Biochemist: A binder at this site has to cover exposed greasy side chains while also satisfying the charged groups around them. What are the two proteins?

Structural biologist: The target is [ribosomal protein bS18]-alanine N-acetyltransferase from Peptoniphilaceae, or possibly one domain of it, and the binder is a helical miniprotein of 94 residues. All structures and effects here are a model's predictions, and real binding may differ.

Biochemist: The target sequence is: MNIEKKSFRKAKTEDLDRIMEIEEASFDTPWSREALKMEIERDLISEVYVVEVPDEDGNGKVVGFLNFVKLFGEVHINNVAIDEDYRNLGIGSFLLSNVLKELGNNGFGNWDITLEVRHDNFPAINLYKKFGFVEEGMRKDYYKIGSHAIIMWKR

The starting binder, our first lead, is: MDEFEELFEEIVEAFENYLEEAEKLAEFVAGFTDDEDFKEEMREAMEELGEDLEGIKELLEEEEIDEEEGKEYIREFWFEFKYARRIALKALRR

The predicted pose of the binder on its target:
Amino acid sequence: MNIEKKSFRKAKTEDLDRIMEIEEASFDTPWSREALKMEIERDLISEVYVVEVPDEDGNGKVVGFLNFVKLFGEVHINNVAIDEDYRNLGIGSFLLSNVLKELGNNGFGNWDITLEVRHDNFPAINLYKKFGFVEEGMRKDYYKIGSHAIIMWKR
Amino acid sequence: MDEFEELFEEIVEAFENYLEEAEKLAEFVAGFTDDEDFKEEMREAMEELGEDLEGIKELLEEEEIDEEEGKEYIREFWFEFKYARRIALKALRR
Repeated sequence: MNIEKKSFRKAKTEDLDRIMEIEEASFDTPWSREALKMEIERDLISEVYVVEVPDEDGNGKVVGFLNFVKLFGEVHINNVAIDEDYRNLGIGSFLLSNVLKELGNNGFGNWDITLEVRHDNFPAINLYKKFGFVEEGMRKDYYKIGSHAIIMWKR
Repeated sequence: MDEFEELFEEIVEAFENYLEEAEKLAEFVAGFTDDEDFKEEMREAMEELGEDLEGIKELLEEEEIDEEEGKEYIREFWFEFKYARRIALKALRR
């Protein structure tokens, strides 16, 4: 499996086509291409990271990404998405682990981290709990009627 | 102390850019759909975003900035911005 050669790096504008493919396949209400482009290119509070694996030709293929913003003592994770063909192969854990390491290396290790996750997305919730996130609240009907966001924090 | 105020100023600058994006989304919704529920939801979201950003700016003008009040405005702005984006996308999916 090519996943043994996976790598972690900051996103580039050239990744946008692949990031959009993953975003659109992963969410009912995906962020627009322009919004994600702005998150990649802005130099203020936003960061986007990707995981690559070699494809059949040995070229790097983006198979997952994570976007967060840095908000005054808090890191807010906006998106975590893995290509559906690469799910359940440890890529989500690899991505999140490396983002946490990057935050620590850049002086944000003491900042609280938060995210929203669909209440019935148990695989994602279990992954976040493994990394020390705790459920602390809920926003009712956040995604649509009957579809709630669980608010999780890593303190 | 000045580092603290600098962080707020960077966030205001970023949020002004995000507000500009939300204004484009609001124009898109108004032009794309006749569904008054989506238009009203977007209008309310835009009002909340404006109020939250103004709250942060007012705090920056105070002699001593209340950190917890600032965090609350920042947190609410960010949640409302993400919600505004979802409204626009729901309108598109009809």

How do they meet?

Structural biologist: Binder helix 1 lies across the target's L44, I45, L71 and F72, mostly loop residues. Helix 3 runs from that patch over the strands bearing the target's E74, H76, N78 and E116, and ends by the loop from D28 to W31.

Biochemist: The first round is A14Y+R85Y. What happens?

Structural biologist: Predicted binding is greatly reduced. A14, in helix 1, sits against the target's I45, and R85, in helix 3, against its W31. The variant cannot be placed reliably, so its contacts are unknown. Tyrosine may be too bulky for alanine's space, but either substitution could be responsible.

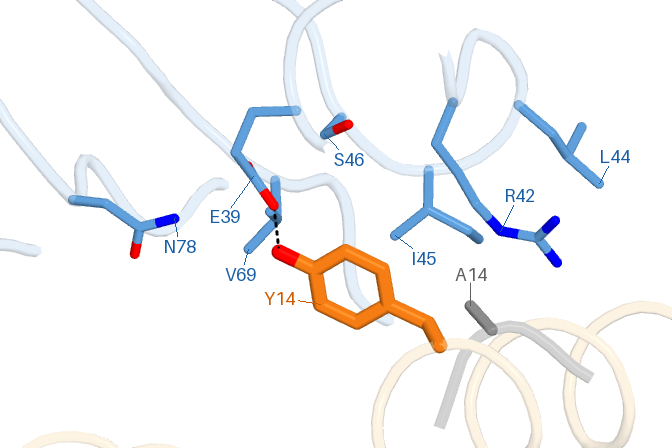
A14Y is shown near target R42, L44 and I45, with the old side chain gray, the new one orange and target residues blue. Only one of the repeated predictions is pictured each time, with dashes for its possible hydrogen bonds; the description keeps to bonds found in a majority of the models.

Biochemist: What about F8R+E13F+K90F+R93Y?

Structural biologist: Predicted binding is essentially unchanged, so the lead stays. The binder shifts: position 8 lets go of the target's F72, as do binder F4, L7 and I11, and position 13 moves from target L44 to M38 and R42. On helix 3, F90 meets target D141, K144 and I145, while Y93 keeps a hydrogen bond to D28. Binder E10 also gains a salt bridge to target R42. Gains and losses may cancel.

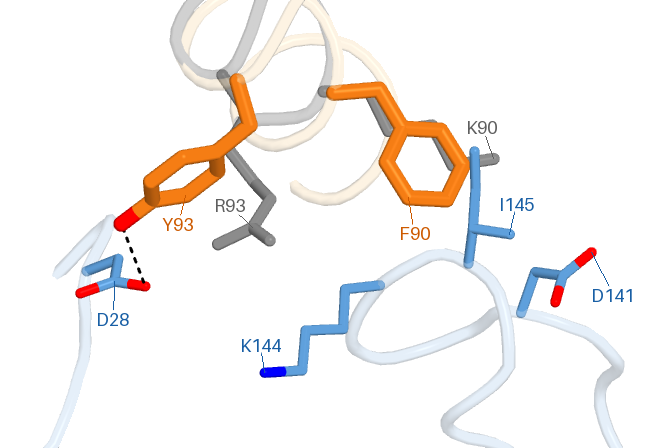
K90F and R93Y are shown with target D28, D141, K144 and I145, the old binder overlaid on the new pose.

Biochemist: And R75H+K82M, both in helix 3?

Structural biologist: Predicted binding is far weaker. In the lead, R75 forms a salt bridge with the target's E74, and K82 with its E116. Methionine is neutral and histidine mostly so, and no dependable pose emerges. Losing charge pairing is a plausible cause, though I can't divide the effect between them.

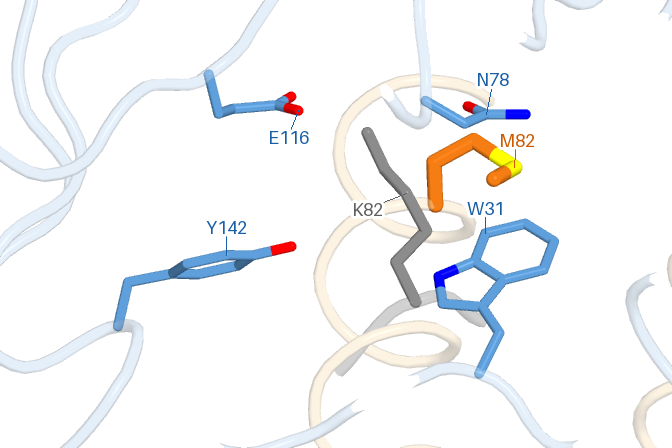
K82M is shown with target W31, N78, E116 and Y142, the variant overlaid on the earlier pose.

Biochemist: Next is E13M+W78L.

Structural biologist: That reduces predicted binding. Binder W78, in helix 3, covers the target's V69, L71 and H76 and hydrogen-bonds to its N78, whereas leucine reaches only H76. M13 leaves target L44 and just grazes R42. I suspect the lost indole ring, but the pair doesn't isolate it.

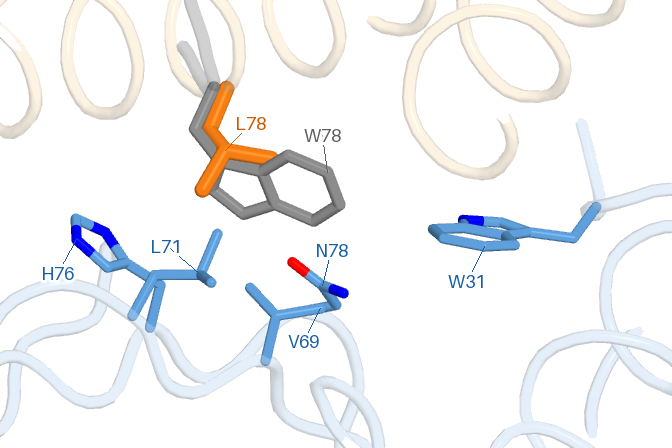
W78L is shown with target V69, L71, H76 and N78.

Biochemist: What does F4V do, at the start of helix 1?

Structural biologist: It improves predicted binding and becomes the current lead. Both phenylalanine and valine touch the target's F72, so an aromatic ring seems unnecessary here. The contacts don't explain the gain.

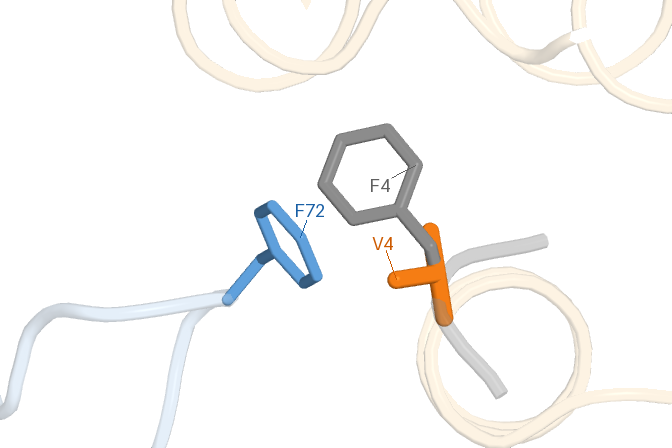
F4V is shown beside target F72.

Biochemist: On that background, how does E13W+N17Q+E67L+R93Q fare?

Structural biologist: Predicted binding drops sharply. Positions 13 and 67 still touch the target's L44 and F72, respectively. But binder N17 hydrogen-bonds to target R42, and R93 to the backbone of target D28, and the glutamines keep neither bond. Those losses may matter, as may the bulk of W13.

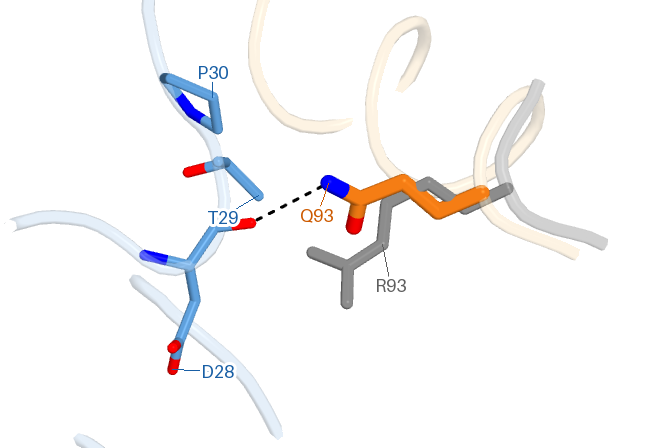
R93Q is shown with target D28, T29 and P30.

Biochemist: And A14S?

Structural biologist: Predicted binding is about the same, and the lead stands. Alanine now touches the target's L44 and I45, while serine keeps only I45. A small polar group seems tolerated against this hydrophobic loop.

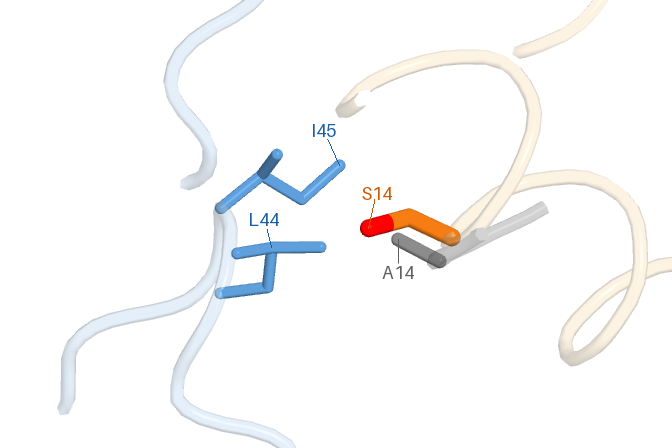
A14S is shown with target L44 and I45.

Biochemist: What comes of E13T+K71R?

Structural biologist: There is no clear change in predicted binding, so neither is kept. Threonine rests on the target's L44, as glutamate does. In helix 3, arginine retains lysine's contact with target F72, adds a hydrogen bond to its backbone and reaches target E74. Extra contacts need not bring a net gain.

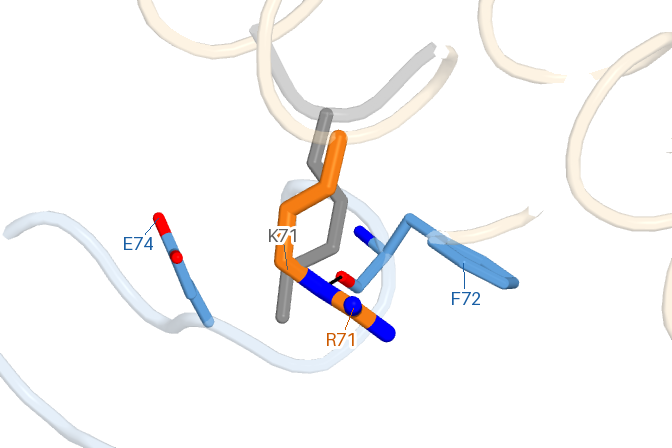
K71R is shown with target F72 and E74.

Biochemist: Then L7Q+N17G+K24L+I74L.

Structural biologist: Predicted binding is stronger, and all four pass into the current lead. Q7 still lies against the target's F72, and binder L74 takes over isoleucine's contact with target L71. Position 24 has no consistent contact before or after. G17 gives up the hydrogen bond to target R42, so that bond appears dispensable. Binder R75 gains contact with target H76, and L89 with P30, so helix 3 may seat better, but no single substitution can take the credit.

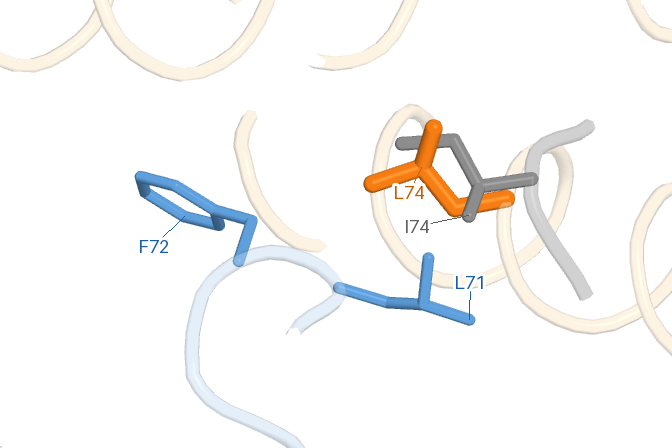
I74L is shown with target L71 and F72.

Biochemist: What about W78F alone?

Structural biologist: It weakens predicted binding. Phenylalanine still contacts the target's V69, L71, H76 and N78, but lacks the indole NH that can hydrogen-bond to N78. Binder R85 also loses a salt bridge to target E39. An aromatic ring alone appears insufficient.

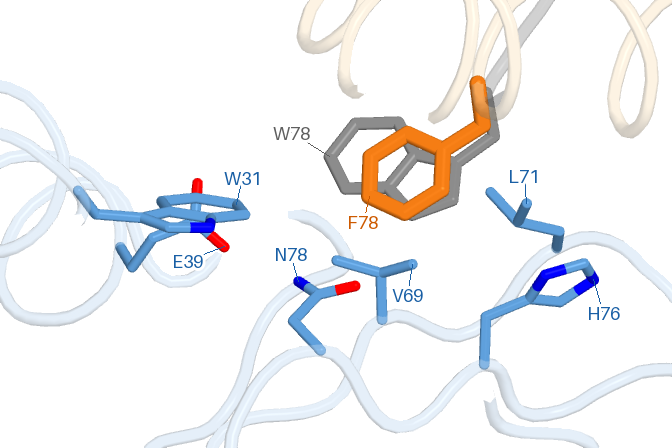
W78F is shown with target V69, L71, H76 and N78.

Biochemist: And E21D+F79W?

Structural biologist: Predicted binding is much reduced. D21, in helix 1, actually gains a salt bridge to the target's R42 and closer contact with M38, while W79 touches target R139 and Y142 as phenylalanine does. However, binder L74, R75 and K82 lose contact with target L71, H76 and W31, respectively. Either substitution might be displacing helix 3.

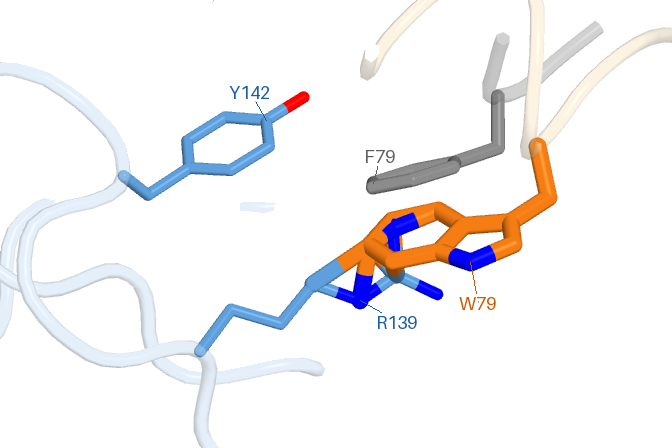
F79W is shown with target R139 and Y142.

Biochemist: How does F15V compare?

Structural biologist: Predicted binding is weaker. From helix 1, F15 spans the target's I45 and L71, while valine makes no lasting contact. It is probably too short to cover that hydrophobic surface.

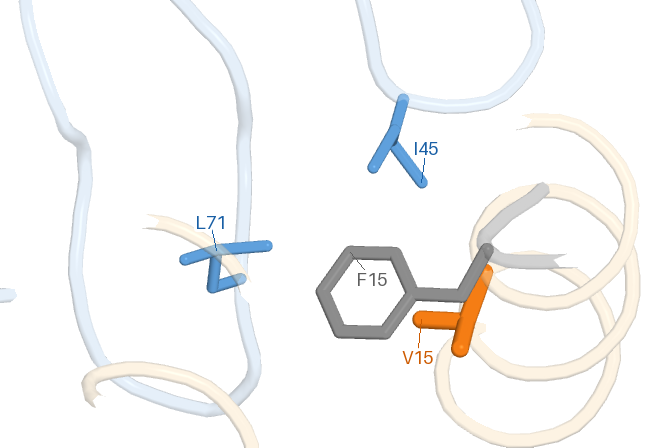
F15V is shown with target I45 and L71.

Biochemist: What about I11V+F79Y?

Structural biologist: The pair leaves predicted binding much as it is, and isn't kept. Position 11 stays on the target's L71 and trades F72 for I45. Position 79 stays on target R139 and trades Y142 for H76. These conservative changes seem to swap comparable contacts.

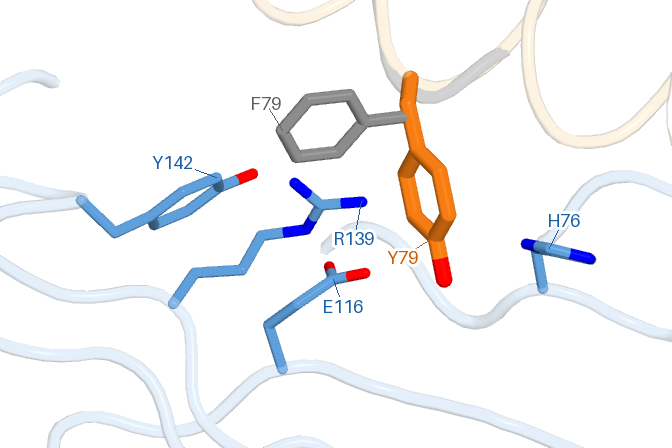
F79Y is shown with target H76, R139 and Y142.

Biochemist: And W78Y?

Structural biologist: Predicted binding is reduced. Tyrosine keeps a hydrogen bond to the target's N78 and touches V69 and L71, but misses H76. Taken with the phenylalanine result, this suggests tryptophan suits the spot because it offers both a broad ring and a hydrogen-bond donor.

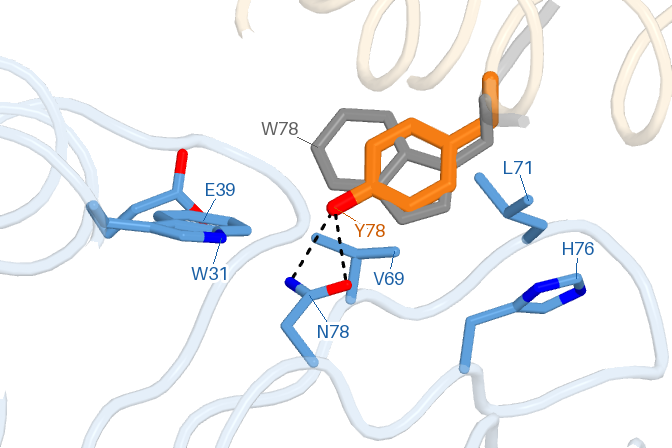
W78Y is shown with target V69, L71, H76 and N78.

Biochemist: What does L74I, restoring the original residue, do?

Structural biologist: Predicted binding is effectively unchanged, and leucine stays. Either isomer rests on the target's L71, though binder R75 loses its contact with target H76. So neither I74L nor that contact is likely to explain the earlier gain by itself.

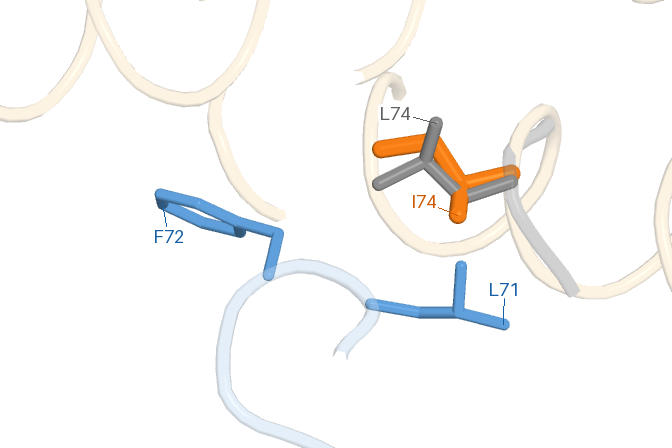
L74I is shown with target L71 and F72.

Biochemist: Now K71R+L89S.

Structural biologist: This improves predicted binding and becomes the current lead. Binder R71 adds the target's E74 to its contact with F72. Near the end of helix 3, leucine lies against target T29 and P30, whereas serine keeps T29 and hydrogen-bonds to the P30 backbone. A small hydroxyl may suit that loop's carbonyl. K71R gave no gain alongside E13T, which hints at serine's role without isolating it.

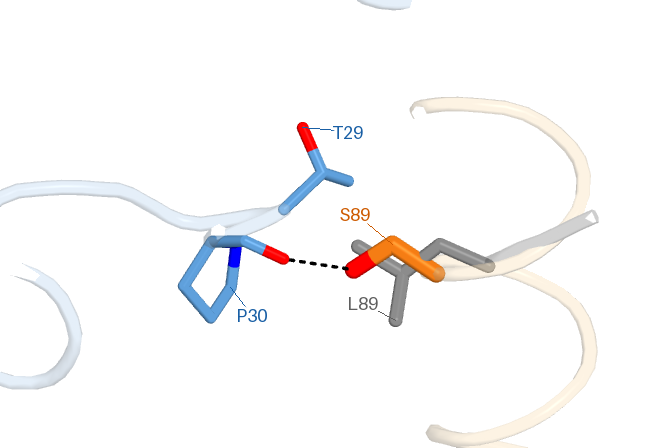
L89S is shown with target T29 and P30.

Biochemist: And L74P+R75Q+E76T+K82V?

Structural biologist: Predicted binding falls steeply. Binder P74 scarcely reaches the target's L71, and proline tends to disrupt helices. Q75 replaces the salt bridge to target E74 with a hydrogen bond. Binder T76 loses glutamate's salt bridge to target R139, and V82 loses lysine's bridge to target E116 and its contact with W31, touching Y142 instead. Distortion and lost charge pairing could both contribute.

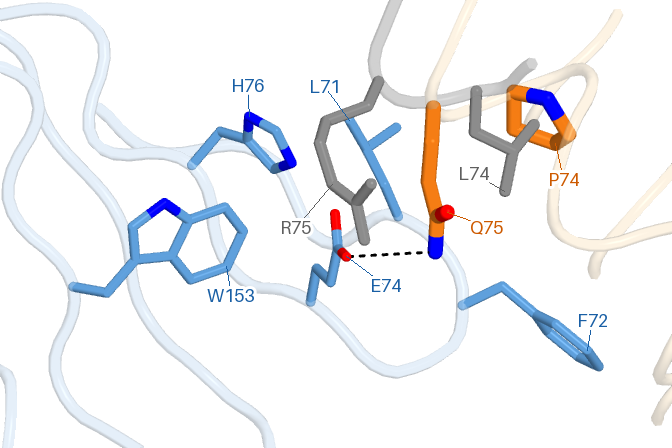
R75Q and L74P are shown with target L71, F72, E74 and H76.

Biochemist: Which design is best overall?

Structural biologist: The one carrying F4V+L7Q+N17G+K24L+K71R+I74L+L89S. Its predicted binding is far stronger than the starting design's, and its interface is modelled with confidence.

Its sequence is: MDEVEEQFEEIVEAFEGYLEEAELLAEFVAGFTDDEDFKEEMREAMEELGEDLEGIKELLEEEEIDEEEGREYLREFWFEFKYARRIASKALRR

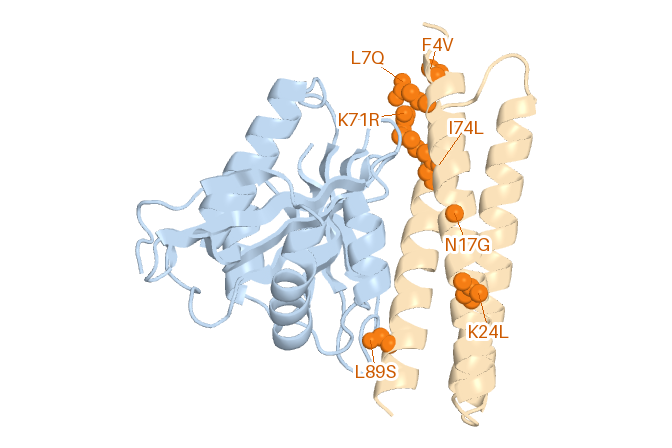
The final complex is shown with the target pale blue, the binder pale orange and the side chains that differ from the start as orange spheres.

Biochemist: So what does this target want from a binder?

Structural biologist: The predictions favor a hydrophobic core bordered by matched charges. The clearest preferences are tryptophan at binder position 78, covering the target's V69, L71 and H76 while hydrogen-bonding to its N78, and phenylalanine at 15, spanning target I45 and L71. Valine is favored over phenylalanine at binder position 4. Position 14 accepts alanine or serine, and 74 leucine or isoleucine.

On evidence from combined substitutions, they also favor keeping binder R75 and K82 opposite the target's E74 and E116, and perhaps binder E76 opposite target R139. Arginine at 71 with serine at 89 suits the two ends of helix 3's contact surface.

They argue against shrinking the binder's W78 or F15. Less certainly, they argue against neutralizing those charges, adding bulk at 14, putting tryptophan at 79, or placing proline within helix 3.